Scientist: The target is the LPS-assembly lipoprotein LptE from Burkholderiales: MPGRRALMASLLAGAGLGACGFKLRGATELPFSRIALAGFAPHSPLAEELRRTLAHSAEVVASPAQAQVVLFALSDRRERSVVASTTAGQVRELTLRVRLEFKLATPGGRELIAPTELLLSRDMSYTETFALGKEYEEAQLMKAMQTDIVEQLMRRLAHVKGLAG

The starting design is an 87-residue minibinder: SEEEEERRRLFEQGLRLIRRIRRFIREEPDEIPEEYREFYRINALALLRELEEKVERGELTPEDLEAFEETLREQRREVRRARRARQ

Structure prediction before any mutation:
Amino acid sequence: MPGRRALMASLLAGAGLGACGFKLRGATELPFSRIALAGFAPHSPLAEELRRTLAHSAEVVASPAQAQVVLFALSDRRERSVVASTTAGQVRELTLRVRLEFKLATPGGRELIAPTELLLSRDMSYTETFALGKEYEEAQLMKAMQTDIVEQLMRRLAHVKGLAG
Amino acid sequence: SEEEEERRRLFEQGLRLIRRIRRFIREEPDEIPEEYREFYRINALALLRELEEKVERGELTPEDLEAFEETLREQRREVRRARRARQ
Repeated sequence: MPGRRALMASLLAGAGLGACGFKLRGATELPFSRIALAGFAPHSPLAEELRRTLAHSAEVVASPAQAQVVLFALSDRRERSVVASTTAGQVRELTLRVRLEFKLATPGGRELIAPTELLLSRDMSYTETFALGKEYEEAQLMKAMQTDIVEQLMRRLAHVKGLAG
Repeated sequence: SEEEEERRRLFEQGLRLIRRIRRFIREEPDEIPEEYREFYRINALALLRELEEKVERGELTPEDLEAFEETLREQRREVRRARRARQ
């Protein structure tokens, strides 16, 4: 086993460079360190999740003077549509949607991502949820779509170009 | 009834807060550097829209009203801070 030097080199590489493992654990690398959010409603669940997710990779700042980029929510909506009902008017199927329109710019107004819409939808059947309450199932589906939108948004933020002047 | 009177009071308080937010949007962001005006204006517009929707739907609670008022106070503090930094 002529590997004692190879073992030491392997240990040093693995032990000394935890940064590779850190970056590969699912933390999204961003091309900026400081971001401000604008245009979200004060109690937006999407904004709350986005802030928590961003905090893993950047500082979310309150002031645009401290930010490198500003994410603007142009629209942040949750929608319900009745798809099917009985002849007595009882709802049997809903379509649920989560819609975010956003843009990204520098504090000075230079556009980094043009206005873009992210839209997800899911169908929900009332007959399958009767015992547990339809409100709980609806909330879980909305939450899952919201998380997916935040992940899609994070991927777009990770690929931003033109930040450095 | 007592419930109807409370709902009326909340509605009226909501309308007053709407007017205060509209006045803020119209007047205070113009006092800071141009490059930051969109940030503060769009945040205040988002606050306004959410409040207007809750008032229209009759969904405004006392807790909501307090939260909207605190948010407006925070936004006003931010604008005043940005104004002073210019001096």

Where do they meet?

Colleague: Binder helix 2 lies across target strand residues A36, A38, V70 and F72, with P64 and A65 in a neighbouring helix. Binder helices 2 and 3 both reach the target loop around P42. The structures and binding effects are all computed, so they may be mistaken.

Scientist: What happens with F to K at position 39, in helix 2?

Colleague: Predicted affinity falls sharply. The phenylalanine rests against target A36, A38, P64 and V70, whereas the lysine variant cannot be placed reliably. A flexible, charged chain probably covers this nonpolar patch much less well than the ring.

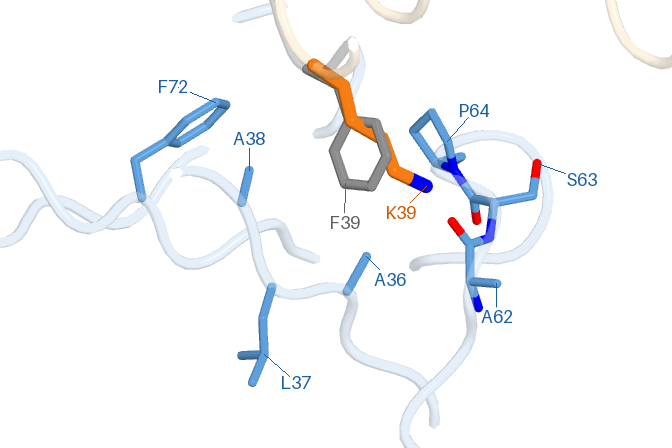
F to K at position 39, overlaid on the earlier pose near target A36, A38 and P64, with the old side chain gray, the new one orange and target residues blue. Throughout, dashed lines are the polar contacts of just the one model drawn; the text counts only contacts that most of the models share.

Scientist: And F to E at position 39?

Colleague: This is a far poorer predicted binder, again with no dependable pose. Glutamate gives up the same ring, and burying its carboxylate would likely be costly. Neither charge seems to suit the patch.

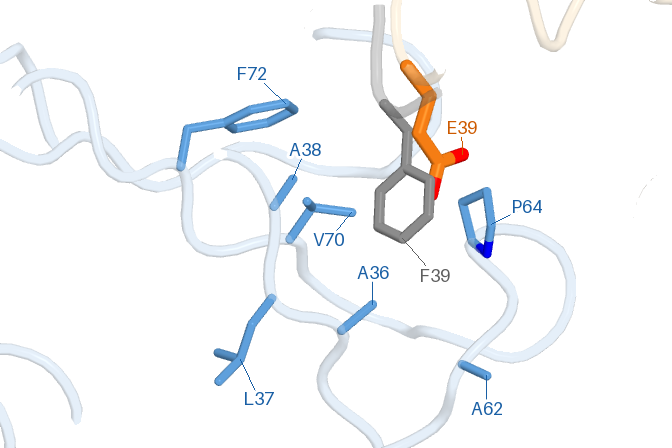
F to E at position 39, overlaid on the earlier pose near target A38, P64 and V70.

Scientist: What about Y to F at position 36, also in helix 2?

Colleague: Predicted affinity is about the same. Both rings lie against target P64 and A65, and phenylalanine also reaches P107. The hydroxyl appears dispensable, and the starting design remains the template.

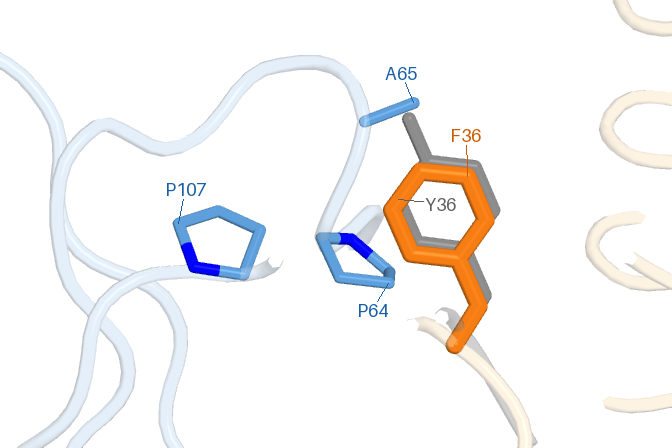
Y to F at position 36, with target P64, A65 and P107.

Scientist: How about T to D at position 61, in a binder loop?

Colleague: The modelled interaction is essentially unchanged. Neither residue makes lasting contact with the target, so the added charge has no obvious partner there.

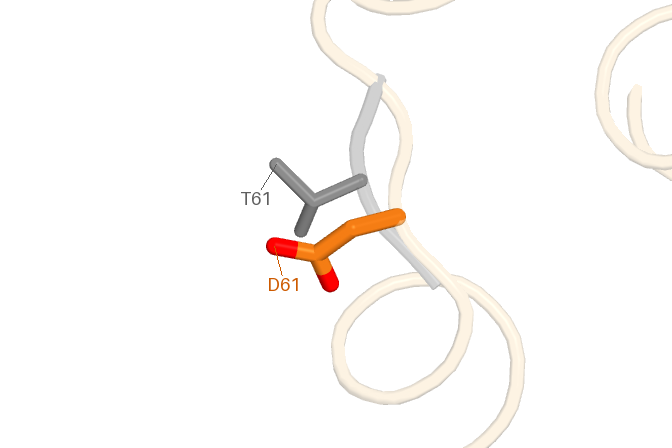
T to D at position 61, with no target residue close enough to draw.

Scientist: What does I to F at position 42, in helix 2, do?

Colleague: The modelled interaction gets weaker. Isoleucine sits against target A38, G39 and F72, and phenylalanine keeps these while adding A73 and L74. The ring may fit awkwardly, but the contacts alone don't explain the drop.

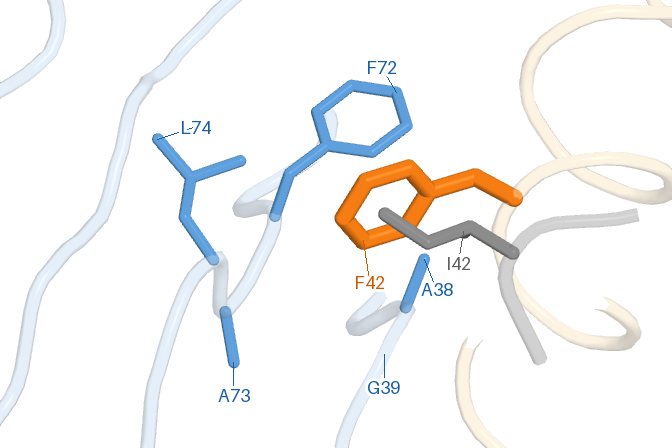
I to F at position 42, with target A38, G39, F72, A73 and L74.

Scientist: And L to K at position 47, further along that helix?

Colleague: Predicted affinity holds steady. Lysine touches target P42 as leucine does, perhaps using its hydrocarbon stem while its charge stays in water.

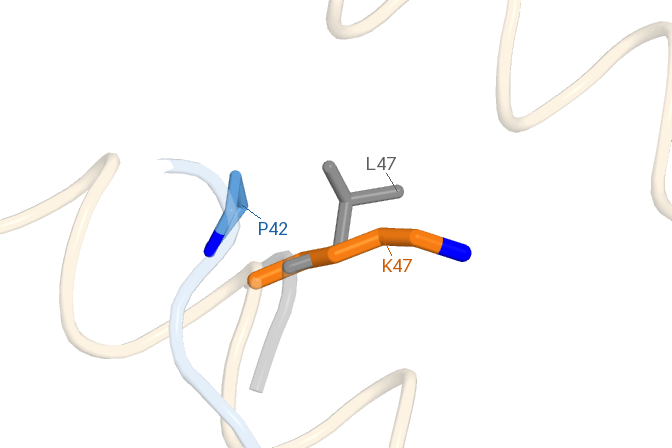
L to K at position 47 beside target P42, with the old binder overlaid on the new pose.

Scientist: What comes of F to L at position 39?

Colleague: Predicted affinity is much lower. The ring's fit against target A36, A38, P64 and V70 gives way to an uncertain pose. Leucine is nonpolar too, so the patch seems to need phenylalanine's size or flat shape as well.

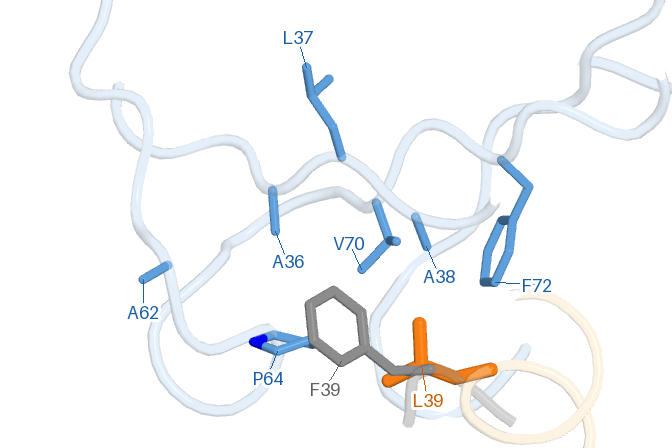
F to L at position 39, with target A36, A38, P64 and V70.

Scientist: What about E to F at position 35, in helix 2?

Colleague: The modelled interaction gets stronger, and this becomes the template. Glutamate only grazes target P107 and G108, while phenylalanine settles against V70, F72, A105, T106, P107 and G109. The ring probably buries a largely nonpolar surface that the acid leaves unused. Binder I42 also gains contact with target L74, and binder A46 with target F40.

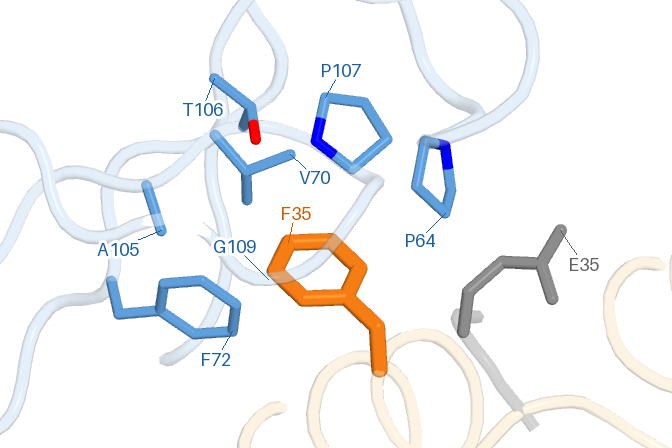
E to F at position 35, with target V70, F72, A105 and P107.

Scientist: On that template, how does D to E at position 64, in helix 3, fare?

Colleague: It is neither a better nor a poorer predicted binder. Aspartate just brushes target H43, and the longer glutamate finds no steady partner, so little seems to be at stake.

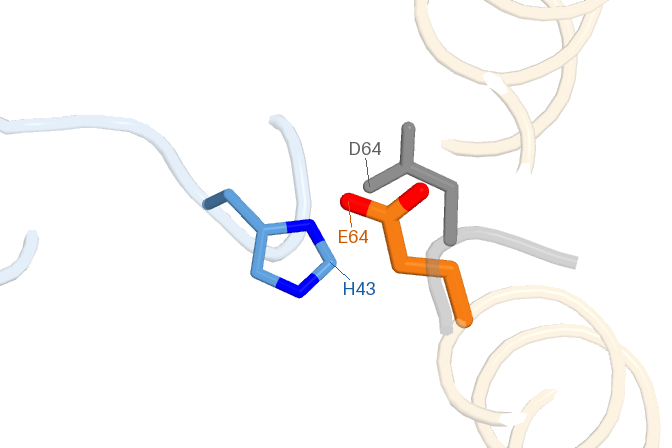
D to E at position 64, with target H43.

Scientist: And E to D at position 38, in helix 2?

Colleague: Predicted affinity stays level. Glutamate leans on target F72 and forms a salt bridge with K103. The shorter aspartate loses the bridge and hardly reaches F72. That ion pair may be worth little because water competes for both charges.

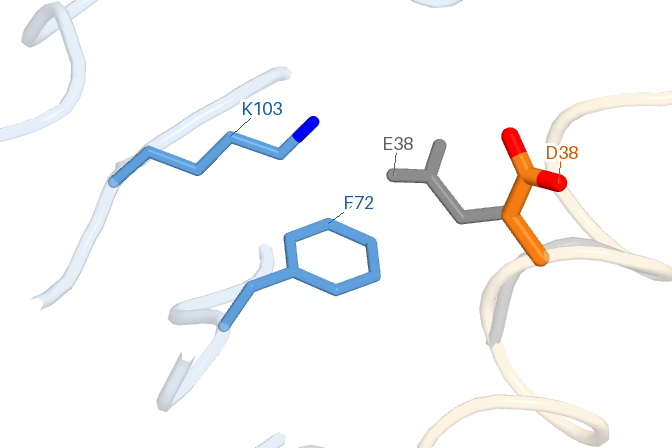
E to D at position 38, with target F72 and K103.

Scientist: What does T to W at position 71, in helix 3, bring?

Colleague: There is no real shift in predicted affinity. Threonine skims target P42 in this template, and tryptophan makes no sustained contact. The extra bulk apparently finds nothing to cover.

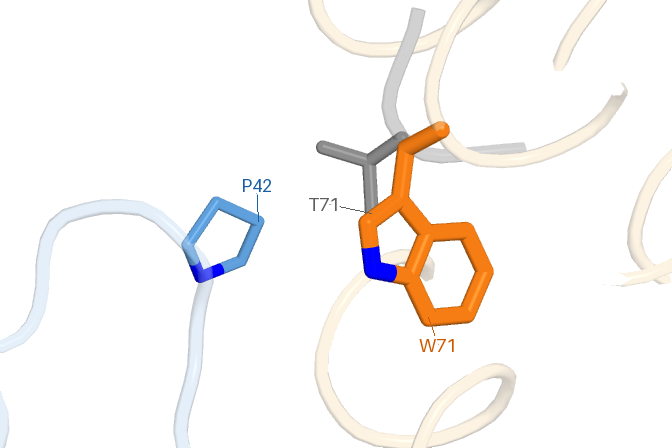
T to W at position 71, with target P42.

Scientist: How about E to W at position 50, in helix 2?

Colleague: The modelled interaction is about as strong as before. Glutamate touches target A41 and H43, hydrogen bonding to the histidine's side chain and backbone. Tryptophan instead lies on A41 and P42. Binder I42 also loses target G39 and L74, and binder A46 loses target F40. The ring's packing may offset these losses.

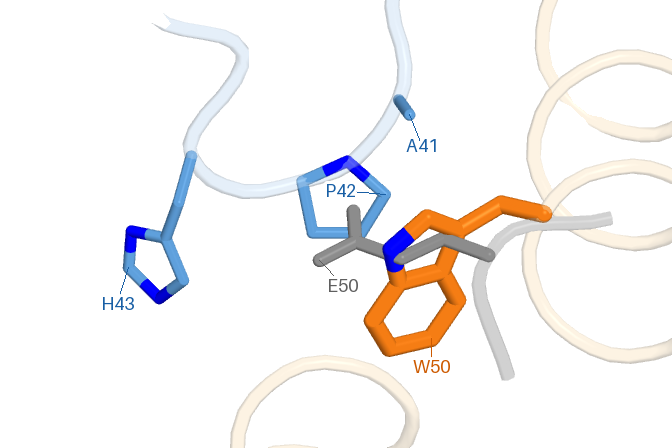
E to W at position 50, with target A41, P42 and H43.

Scientist: What follows from N to H at position 43, in the same helix?

Colleague: The modelled interaction gets much weaker. Both residues touch target A38 and hydrogen bond to the backbone of G39. However, binder E38 loses target F72, and binder I42 loses target A38 and G39. The bulkier histidine may keep its own bond while prying its neighbours away.

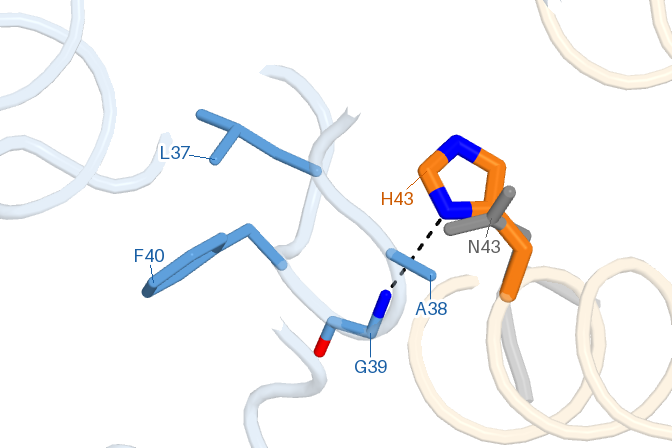
N to H at position 43, with target A38, G39 and F40.

Scientist: And F to Y at position 39?

Colleague: Predicted affinity is comparable, so the template keeps phenylalanine. Tyrosine retains target A38, P64 and V70, exchanges A36 and L37 for F72, and hydrogen bonds to the backbone of A62. Binder Y36 loses its packing against target A65. Keeping an aromatic ring seems to be what matters, with no net gain from the hydroxyl.

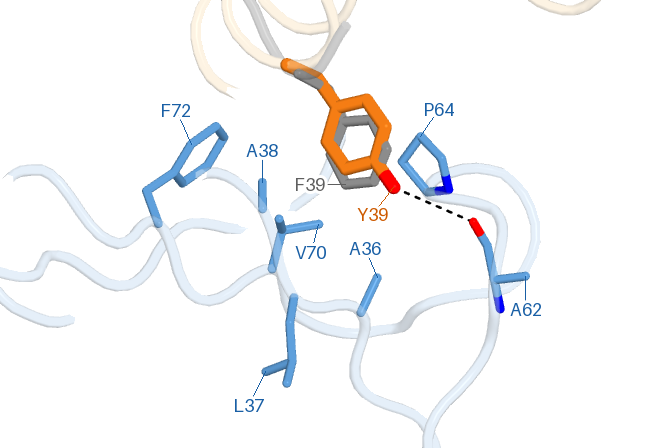
F to Y at position 39, with target A38, A62, P64, V70 and F72.

Scientist: What happens with E to V at position 78, in helix 3?

Colleague: Predicted affinity rises, and valine is carried forward. Glutamate has only a glancing contact with target S63, whereas valine nestles against P64, which binder F35 now reaches too. A compact nonpolar group likely suits the proline ring better than a carboxylate does.

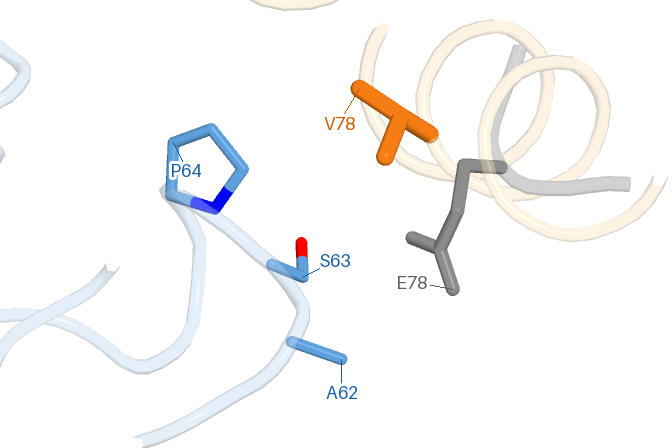
E to V at position 78, with target A62, S63 and P64.

Scientist: And R to E at position 81, one turn further on?

Colleague: This is a better predicted binder and takes over as the template. Arginine scarcely meets target S63 and A65, while glutamate hydrogen bonds to S63. A carboxylate is a good acceptor for a serine hydroxyl, which may account for the gain.

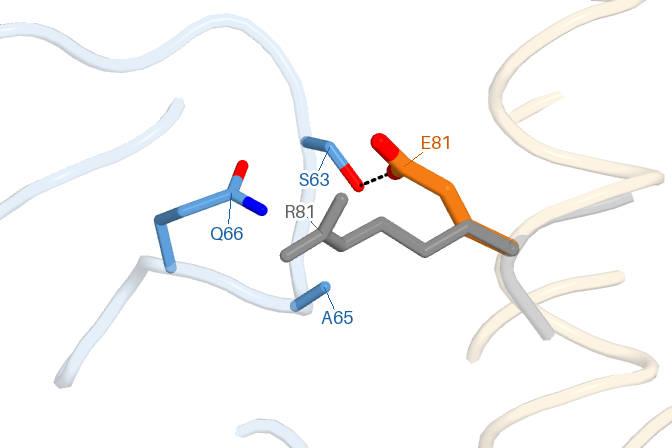
R to E at position 81, with target S63, A65 and Q66.

Scientist: What does Y to F at position 36 do in this template?

Colleague: Predicted affinity again hardly moves, and tyrosine stays. Here it hydrogen bonds to the backbone of target A65. Phenylalanine loses that bond but still covers P64 and A65, suggesting that the ring does the useful work.

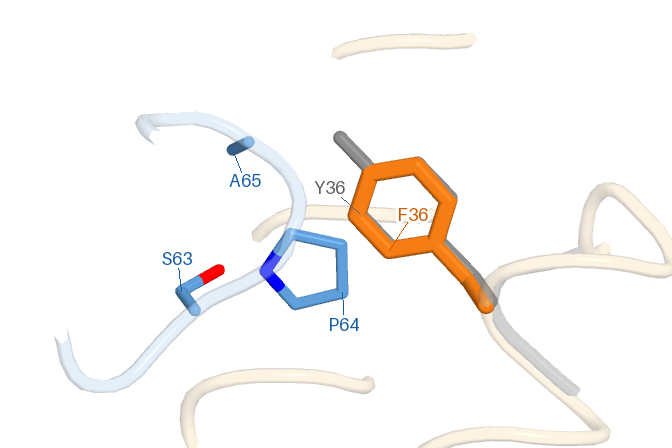
Y to F at position 36, with target S63, P64 and A65.

Scientist: And F to M at position 39?

Colleague: Predicted affinity is far lower. Methionine keeps target A38, P64 and V70 and swaps A36 for F72. Meanwhile, binder F35 loses target P64 and A105, and binder Y36 loses its hydrogen bond to target A65. A flexible chain probably cannot brace this cluster as a ring does.

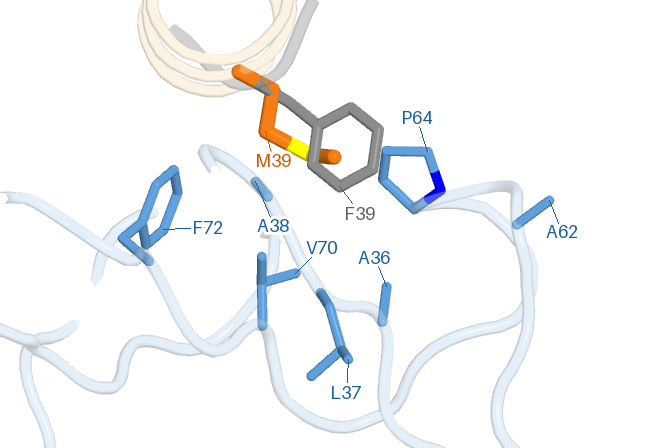
F to M at position 39, with target A38, P64, V70 and F72.

Scientist: Which design comes out best overall?

Colleague: The one combining E to F at position 35, E to V at position 78 and R to E at position 81. It is a far better predicted binder than the start, with a confidently modelled interface: SEEEEERRRLFEQGLRLIRRIRRFIREEPDEIPEFYREFYRINALALLRELEEKVERGELTPEDLEAFEETLREQRRVVREARRARQ

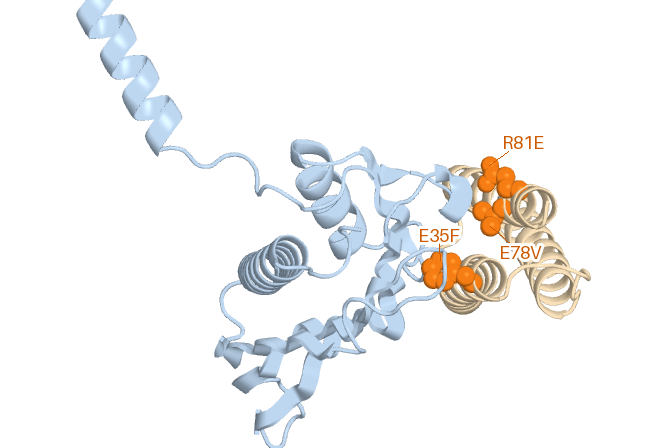
The final complex, with the target pale blue, the binder pale orange and the side chains that differ from the start as orange spheres.

Scientist: So what does this target want from a binder?

Colleague: The predictions favor an aromatic cluster on helix 2. Binder position 39 needs F or Y over target A38, P64 and V70. Binder F35 covers the surface from target V70 and F72 to P107, and either F or Y at binder position 36 serves against target P64 and A65. Beside them, the predictions favor binder I42 and N43, the latter bonded to the target's G39 backbone. On helix 3, they favor a compact nonpolar V78 against target P64 and an acceptor, E81, for target S63.

The changes tried at binder positions 38, 47, 50, 61, 64 and 71 make little predicted difference. The ones to avoid are charged or non-aromatic side chains at position 39, and rings at positions 42 and 43, even when they keep or add contacts of their own.